The DUF1540 domain-containing protein from Clostridia presents a site made largely of loops and short helical stretches, with several acidic side chains and few hydrophobic ones. Water solvates such a surface well, so a binder has to compensate for each polar group it buries.

Target sequence: MGNLNCNAASCMHNCDNQCCLNSICVEGSLACQCDETCCSDYEHQKHGSTNMCHIPKDSLTISCQATNCIYNTNKKCDADHVDISGIKAVTENDTVCTTFQARG

Starting nanobody (VHH) sequence: EVQLLESGGGEVQPGGSLRLSCAASGFISRRDYMSWYRQAPGKQREWVSTIAYSGGAAYAESVKGRFTISRDNAKNTLYLQMSSLRAEDTAVYYCAKTKIPGGEYSVSDVDYWGQGTLVTVKP

In silico complex, binder last:
Amino acid sequence: MGNLNCNAASCMHNCDNQCCLNSICVEGSLACQCDETCCSDYEHQKHGSTNMCHIPKDSLTISCQATNCIYNTNKKCDADHVDISGIKAVTENDTVCTTFQARG
Amino acid sequence: EVQLLESGGGEVQPGGSLRLSCAASGFISRRDYMSWYRQAPGKQREWVSTIAYSGGAAYAESVKGRFTISRDNAKNTLYLQMSSLRAEDTAVYYCAKTKIPGGEYSVSDVDYWGQGTLVTVKP
Repeated sequence: MGNLNCNAASCMHNCDNQCCLNSICVEGSLACQCDETCCSDYEHQKHGSTNMCHIPKDSLTISCQATNCIYNTNKKCDADHVDISGIKAVTENDTVCTTFQARG
Repeated sequence: EVQLLESGGGEVQPGGSLRLSCAASGFISRRDYMSWYRQAPGKQREWVSTIAYSGGAAYAESVKGRFTISRDNAKNTLYLQMSSLRAEDTAVYYCAKTKIPGGEYSVSDVDYWGQGTLVTVKP
């Protein structure tokens, strides 16, 4: 489990740059750079449609298919802090795990 | 819109080699994964190999060690170097542009298919 910051404000699960899900998955099994990763749990929020109070999680489970990342252990992320970028995202492929670091 | 055109197929003897090419027209971004799939007569289309923009590649077990995928990002061209060809490699080979893979290489992840190029390995 880890701390998450996510600037994909267009995601229906985003609340104040945090995530309301109990878990997410980072994809990119062949990634050698962060640009080749994404958050597969991104869901594009329709314009102004969410009326529910979302409770962001202090920590969540982060699974990760990017096995070339130094923080990946058995397809789980063991980084203390994970940043997901997606300021202009409209699909999951527009998101990036910027914490990704390739093994040497 | 992306269009994919394969070339390089043909007949070859067992143990021979071929190099397939796939020319892509339209926009290919740094996030786009490119793949080869193949379909033998009477079989389902199956994954062969996938390559990320930066060159990270994976192969189906049946071709590992014999096939090499590569891409020339400046030319928007994908390649498959096939060697030590066997009769079971006979198939129509398809170039594909795919989503970021999650750990499986499903045909449902393919955004665009090429028209295919036939490879025949004579028994």

All structures here are computer models, and effects on binding are predicted from them, not measured. Numbering is sequential along each chain and follows no antibody scheme. Substitutions are always in the binder, and each variant is built on the best design so far, called the parent.

## Variant 1: Y33K, S54T

In CDR1, Tyr33 lies against target Leu30 and Glu36 and hydrogen-bonds to the Glu36 backbone. Ser54 in CDR2 also bonds to that glutamate. The pair of substitutions seems to diminish predicted affinity sharply. No reliable binding pose emerges, but lysine may be a poor replacement for the ring's broad packing surface.

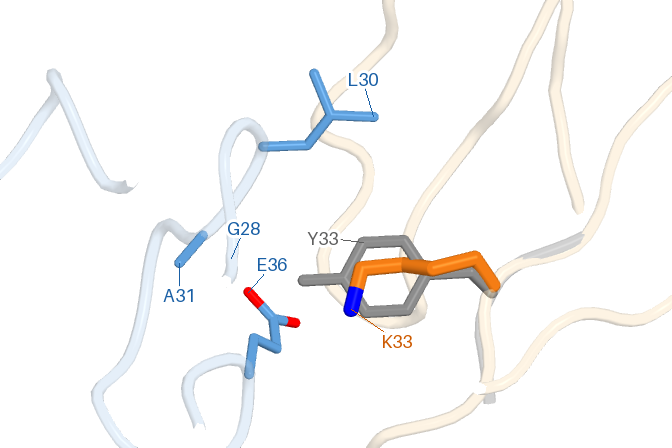
Y33K laid onto the parent's pose, with the old side chain gray, the new one orange, and target Gly28, Leu30, Ala31 and Glu36 blue. Each close-up shows one of several predicted models, with close polar atoms joined by dashes; only those that persist from model to model count as bonds in the text.

## Variant 2: T50I, A58W

Thr50 and Ala58 in CDR2 both rest against target Leu30. Compared with the parent, the computed result is worse. The binder's placement is uncertain, and the larger side chains may crowd the leucine despite matching its hydrophobic character.

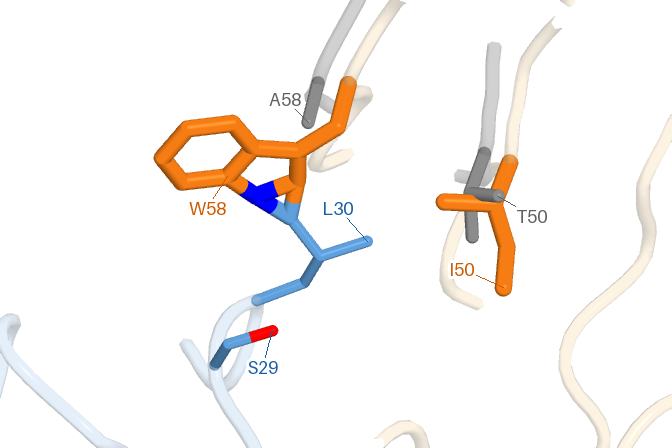
A58W and T50I beside target Ser29 and Leu30.

## Variant 3: R31E, Y105Q

Arg31 in CDR1 hydrogen-bonds to the backbone of target Asn93 and Thr95, and Tyr105 in CDR3 bonds to target Ser29. With these substitutions, the predicted hold loosens greatly and the pose is unresolved. Glutamate cannot donate hydrogen bonds to backbone carbonyls, a plausible cost, although Y105Q may contribute too.

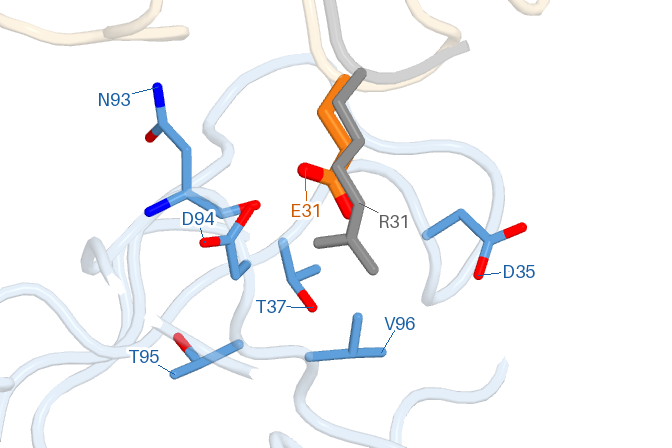
R31E laid onto the parent's pose, near target Asp35, Asn93, Asp94 and Thr95.

## Variant 4: G56R, P101M

Gly56 in CDR2 grazes target Leu30 and Cys32, while Pro101 in CDR3 makes main-chain hydrogen bonds with target Gly28 and Ser29. The changes appear to lower modelled affinity. Without a dependable pose, the cause stays open, though replacing glycine or proline can alter a loop's preferred shape.

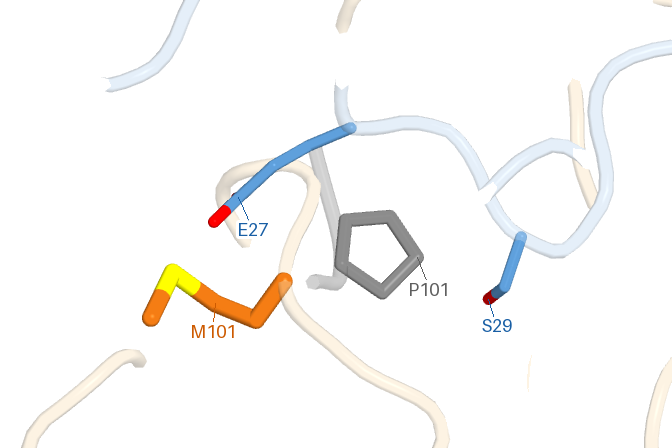
P101M laid onto the parent's pose, near target Glu27 and Ser29.

## Variant 5: I100R, P101N

Ile100 in CDR3 sits against target Glu27, Glu36, Cys38 and Asn93, next to the backbone bonds made by Pro101. Predicted binding is worse than the parent's, and the model settles on no clear arrangement. Arginine might complement the nearby acids in charge yet fit poorly between them.

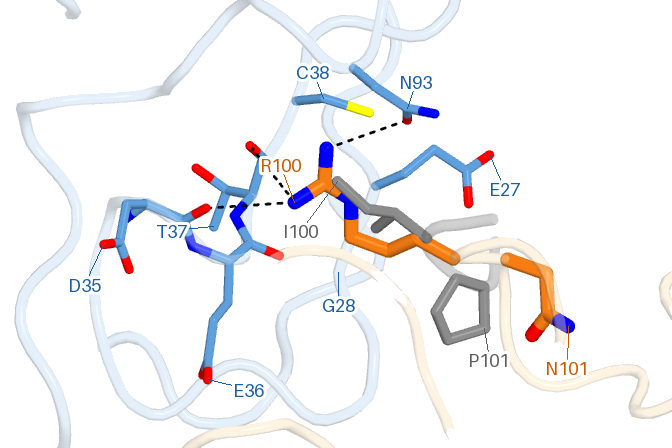
I100R and P101N with target Glu27, Glu36, Cys38 and Asn93.

## Variant 6: R31F, Y33E, G56N, A57I

Arg31 bonds to the target backbone, and Tyr33 covers target Leu30 and Glu36. Gly56 and Ala57 in CDR2 only skim that leucine. With all four replaced, the computed hold becomes much looser. No trustworthy pose is available, but losing hydrogen-bond donors and adding an acid near target Glu36 are likely liabilities.

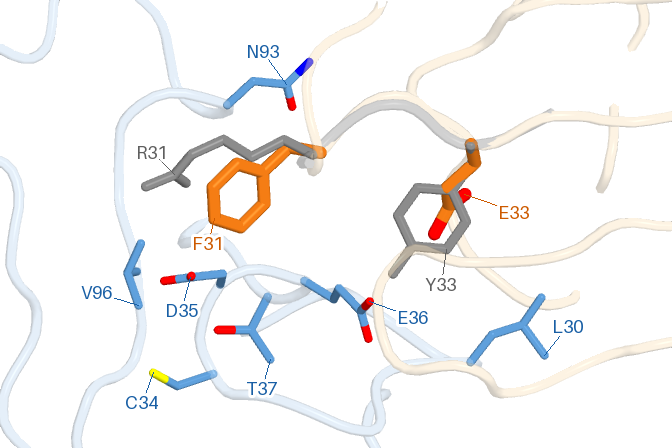
R31F and Y33E laid onto the parent's pose, near target Leu30, Asp35, Glu36 and Asn93.

## Variant 7: R30G, I51V, Y53T, P101W

Arg30 in CDR1 forms a salt bridge with target Asp35 and bonds to target Gln33. Ile51 and Tyr53 in CDR2 brush target Leu30 and Glu36 respectively, and Pro101 pairs with the target backbone. This set seems to cut predicted affinity severely. The pose is indeterminate, and removing the salt bridge is one possible cause.

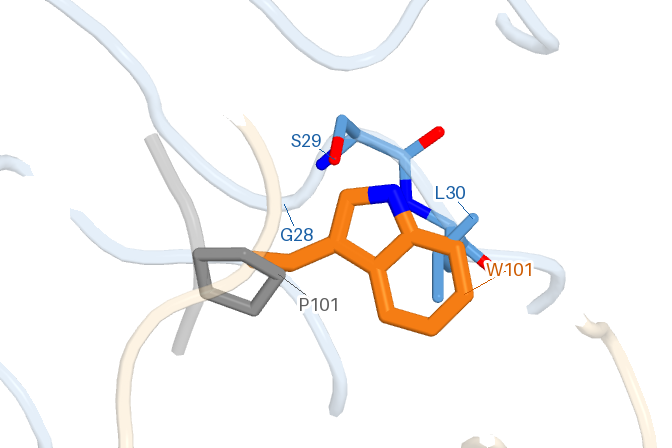
P101W laid onto the parent's pose, beside target Gly28, Ser29 and Leu30.

## Variant 8: T50Y, P101R

Thr50 contacts target Leu30, and Pro101 bonds to target Gly28 and Ser29. Against the parent, still the starting design, the prediction is worse. The new contacts cannot be assigned reliably, though tyrosine may be too bulky for position 50.

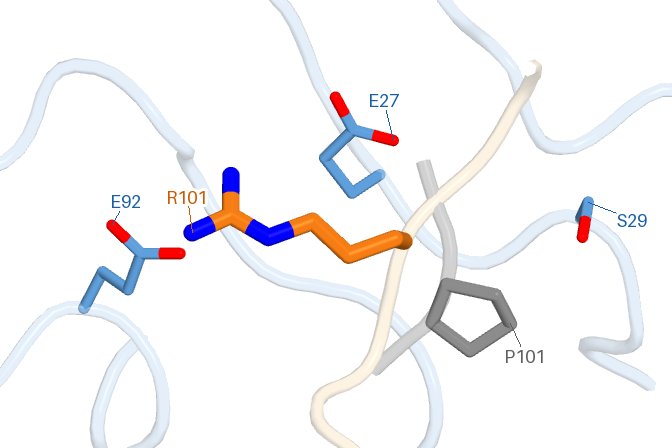
P101R with target Glu27, Ser29 and Glu92.

## Variant 9: A52G, I100P

Ala52 in CDR2 lightly touches target Leu30 and Glu36, while Ile100 contacts target Glu27, Glu36, Cys38 and Asn93. With these substitutions, the predicted hold tightens, and both are carried forward. Pro100 keeps only the packing against target Cys38, Gly52 grazes target Glu36, and Tyr105 loses its bond to target Ser29. These contacts do not explain the gain, but proline may stiffen CDR3 in a useful shape.

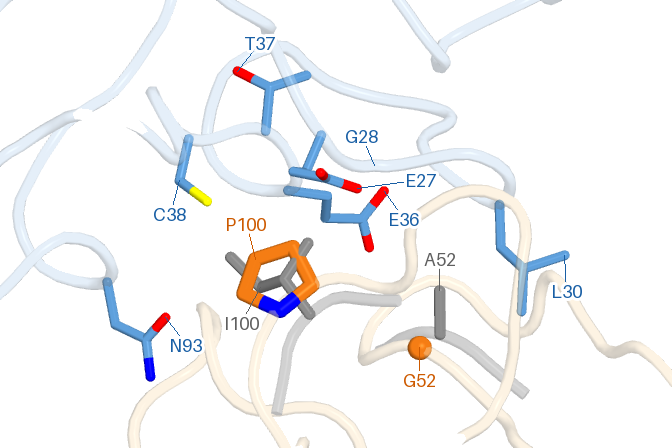
I100P and A52G with target Glu27, Leu30, Glu36 and Cys38.

## Variant 10: R30H, Y33E, T50N, S54T

Arg30 pairs with target Asp35, Tyr33 and Thr50 meet target Leu30, and Ser54 contacts target Cys32 and Glu36. The substitutions appear to reduce computed affinity greatly, leaving no convincing pose. Making CDR1 more negative probably works against it on this acidic patch.

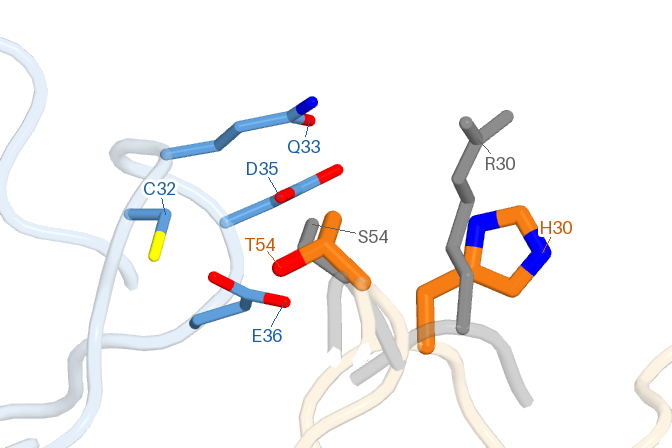
S54T and R30H laid onto the parent's pose, near target Cys32, Gln33, Asp35 and Glu36.

## Variant 11: P101S, G102N

In CDR3, the backbones of Pro101 and Gly102 bond to the target loop from Glu27 to Ser29, and the proline also leans on target Leu30. Modelled binding is worse than the parent's. Ser101 only grazes target Glu27, Asn102 finds no stable partner, and Tyr33 shifts its bond from target Glu36 to Leu30. The binder's turn may no longer present its backbone to the target loop.

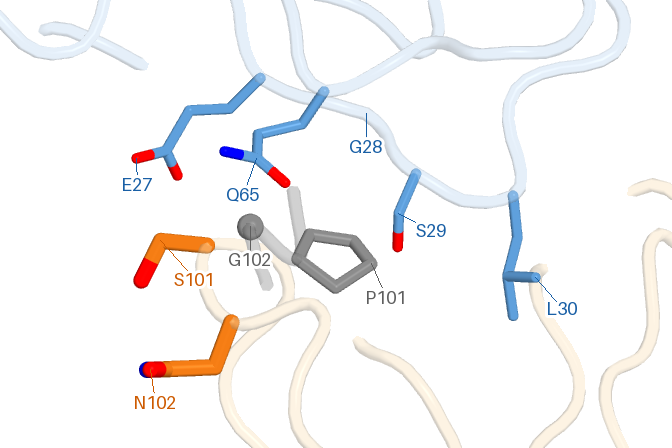
P101S and G102N with target Glu27, Gly28, Ser29 and Leu30.

## Variant 12: R31K, G103S

Arg31 lies against target Asp35 and Asp94 and bonds to the backbone of target Asn93 and Thr95. Gly103 in CDR3 just reaches target Gln65. With both replaced, the predicted hold is about the same, and the parent stays. Lys31 keeps those bonds and adds one to the backbone of target Thr37, suggesting that either cation can serve here. Ser103 makes only glancing contacts.

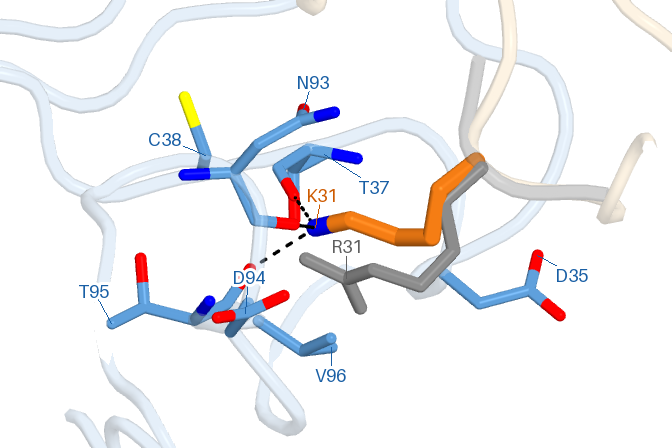
R31K among target Asp35, Thr37, Asn93 and Thr95.

## Variant 13: Y33M, S54R, P100A, P101K

Tyr33 and Ser54 bond to target Glu36, Pro100 rests on target Cys38, and Pro101 bonds to target Gly28 and Ser29. Together the substitutions seem to weaken predicted affinity drastically. The pose is unreliable, so crowding at position 54, loss of the aromatic ring and a floppier CDR3 all remain possible causes.

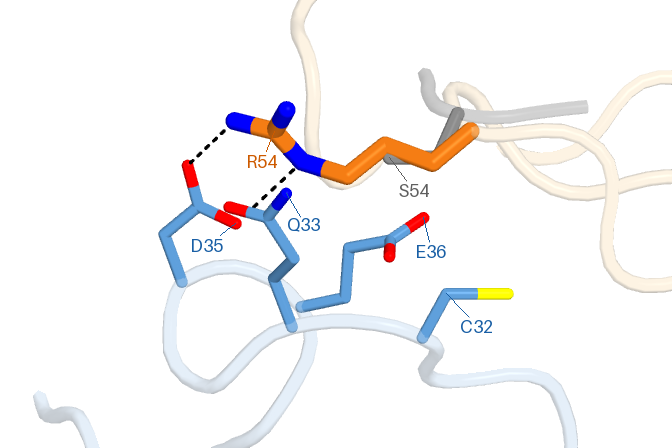
S54R with target Cys32, Gln33, Asp35 and Glu36.

## Variant 14: R31K, M34L, S54G, P101R

Arg31 and Pro101 bond to the target backbone, Ser54 contacts target Cys32 and Glu36, and Met34 in CDR1 has no lasting target contact. Compared with the parent, the computed result is better, and this variant becomes the new parent.

Lys31 bonds to the backbone of target Thr37, Asn93 and Thr95, and Gly54 keeps a main-chain bond to target Glu36. Arg101 brushes target Glu27 and Glu92, while Leu34 stays off the interface. Tyr33 leaves target Glu36 for the backbone of Ser29 and Leu30, and Ala58 loses its packing. The binder may be reseating with better charge complementarity, but no single substitution can be credited.

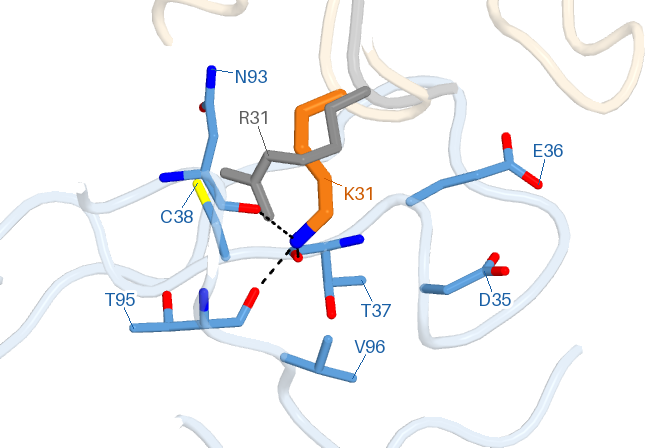
R31K with the earlier binder laid onto the new pose, among target Asp35, Thr37, Asn93 and Thr95.

## Variant 15: K31R, G56R

Lys31 bonds to the backbone of target Thr37, Asn93 and Thr95, and Gly56 skims target Leu30 and Cys32. With arginine at both positions, the modelled hold loosens greatly. Arg31 retains those bonds and Arg56 lies against target Leu30, Cys32 and Asn68, but Gly54 loses its bond to target Glu36. Since earlier parents accommodate Arg31, distortion of CDR2 by Arg56 is the likelier cause.

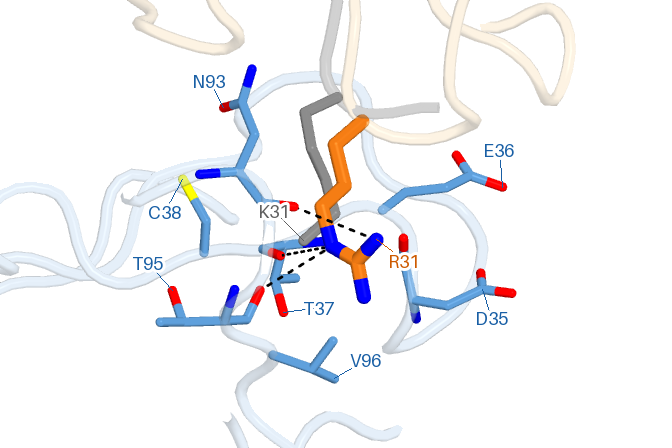
K31R among target Asp35, Thr37, Asn93 and Thr95.

## Variant 16: D32T, R101E

Asp32 in CDR1 grazes target Asn93, and Arg101 lightly touches target Glu27 and Glu92. The pair seems to diminish predicted affinity. Thr32 has no persistent contact, and Glu101 brushes target Glu27 and Ser29. Repulsion from the target's glutamates is a reasonable inference, although D32T may also matter.

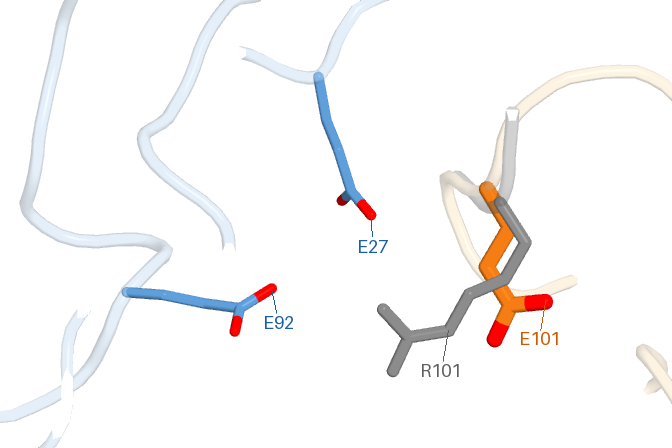
R101E with target Glu27 and Glu92.

## Variant 17: T98L, G103S

In CDR3, Thr98 makes no regular target contact, and Gly103 skims target Ser29 and Gln65. Predicted binding is better than the parent's, and both substitutions are kept. Ser103 hydrogen-bonds to target Lys75, Gly102 and Tyr105 gain bonds to target Ser29, and Tyr105 settles against target Leu30. Leu98 stays off the interface but may help shape the loop. G103S also appears in the neutral variant 12, so any benefit from it probably depends on context.

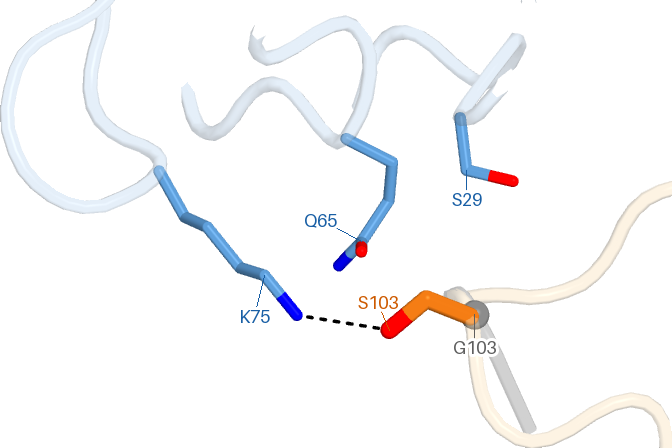
G103S with target Ser29, Gln65 and Lys75.

## Variant 18: T50R, A57W

Thr50 rests against target Leu30, which Ala57 only grazes. With these substitutions, the predicted hold is far looser. Arg50 and Trp57 make much the same contacts, but Gly102 loses its bonds to target Glu27 and Ser29, and Ser103 loses target Lys75. Although Arg101 gains packing, the added bulk in CDR2 may displace CDR3 from its hydrogen-bond partners.

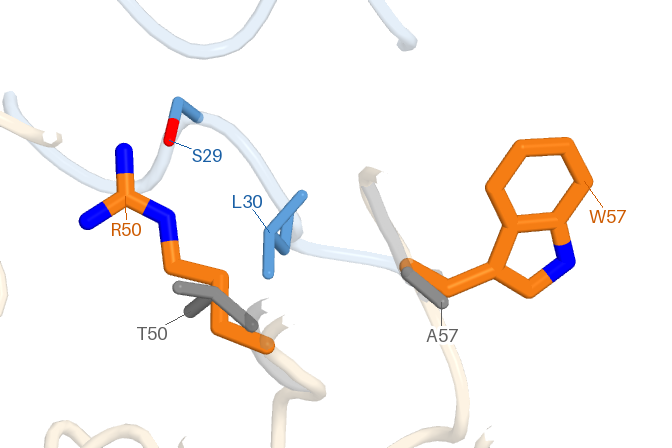
T50R and A57W beside target Ser29 and Leu30.

## What the target favors

The best design is variant 17, which carries R31K, M34L, A52G, S54G, T98L, I100P, P101R and G103S. Its predicted binding is far better than that of the starting design, and its interface is modelled with confidence.

Final sequence: EVQLLESGGGEVQPGGSLRLSCAASGFISRKDYLSWYRQAPGKQREWVSTIGYGGGAAYAESVKGRFTISRDNAKNTLYLQMSSLRAEDTAVYYCAKLKPRGSEYSVSDVDYWGQGTLVTVKP

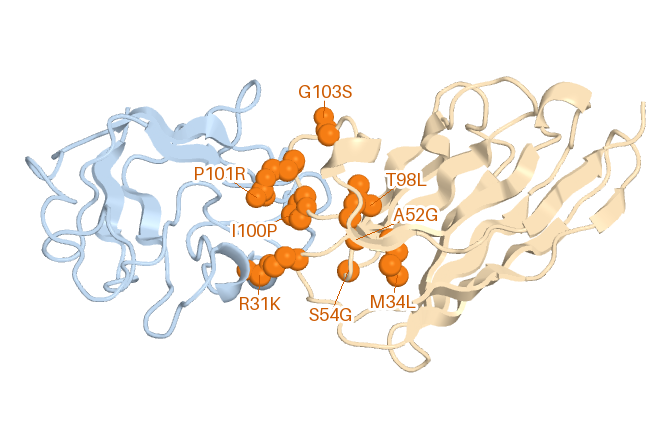
The whole final complex, with the target pale blue, the binder pale orange and side chains that differ from the start as orange spheres.

The predictions favor positive charge at specific places. Binder Arg30 and Arg101 form salt bridges with target Asp35 and Glu92 respectively, and Lys31 donates hydrogen bonds to the backbone of target Thr37, Asn93 and Thr95. Target Leu30 is the hydrophobic anchor, covered by the compact Thr50 and by Tyr33 and Tyr105, which also hydrogen-bond to the same target loop. Small residues suit the close approaches: Gly54 and Gly102 bond through their backbones, and Ser103 reaches target Lys75. Proline is favored at position 100, possibly for loop shape.

The predictions disfavor variants with acids at binder positions 31, 33 or 101, without the ring at 33, or with added bulk at 50, 54 and 56 to 58, even when that bulk is positively charged. Every variant combines substitutions, so these preferences for individual positions remain inferences.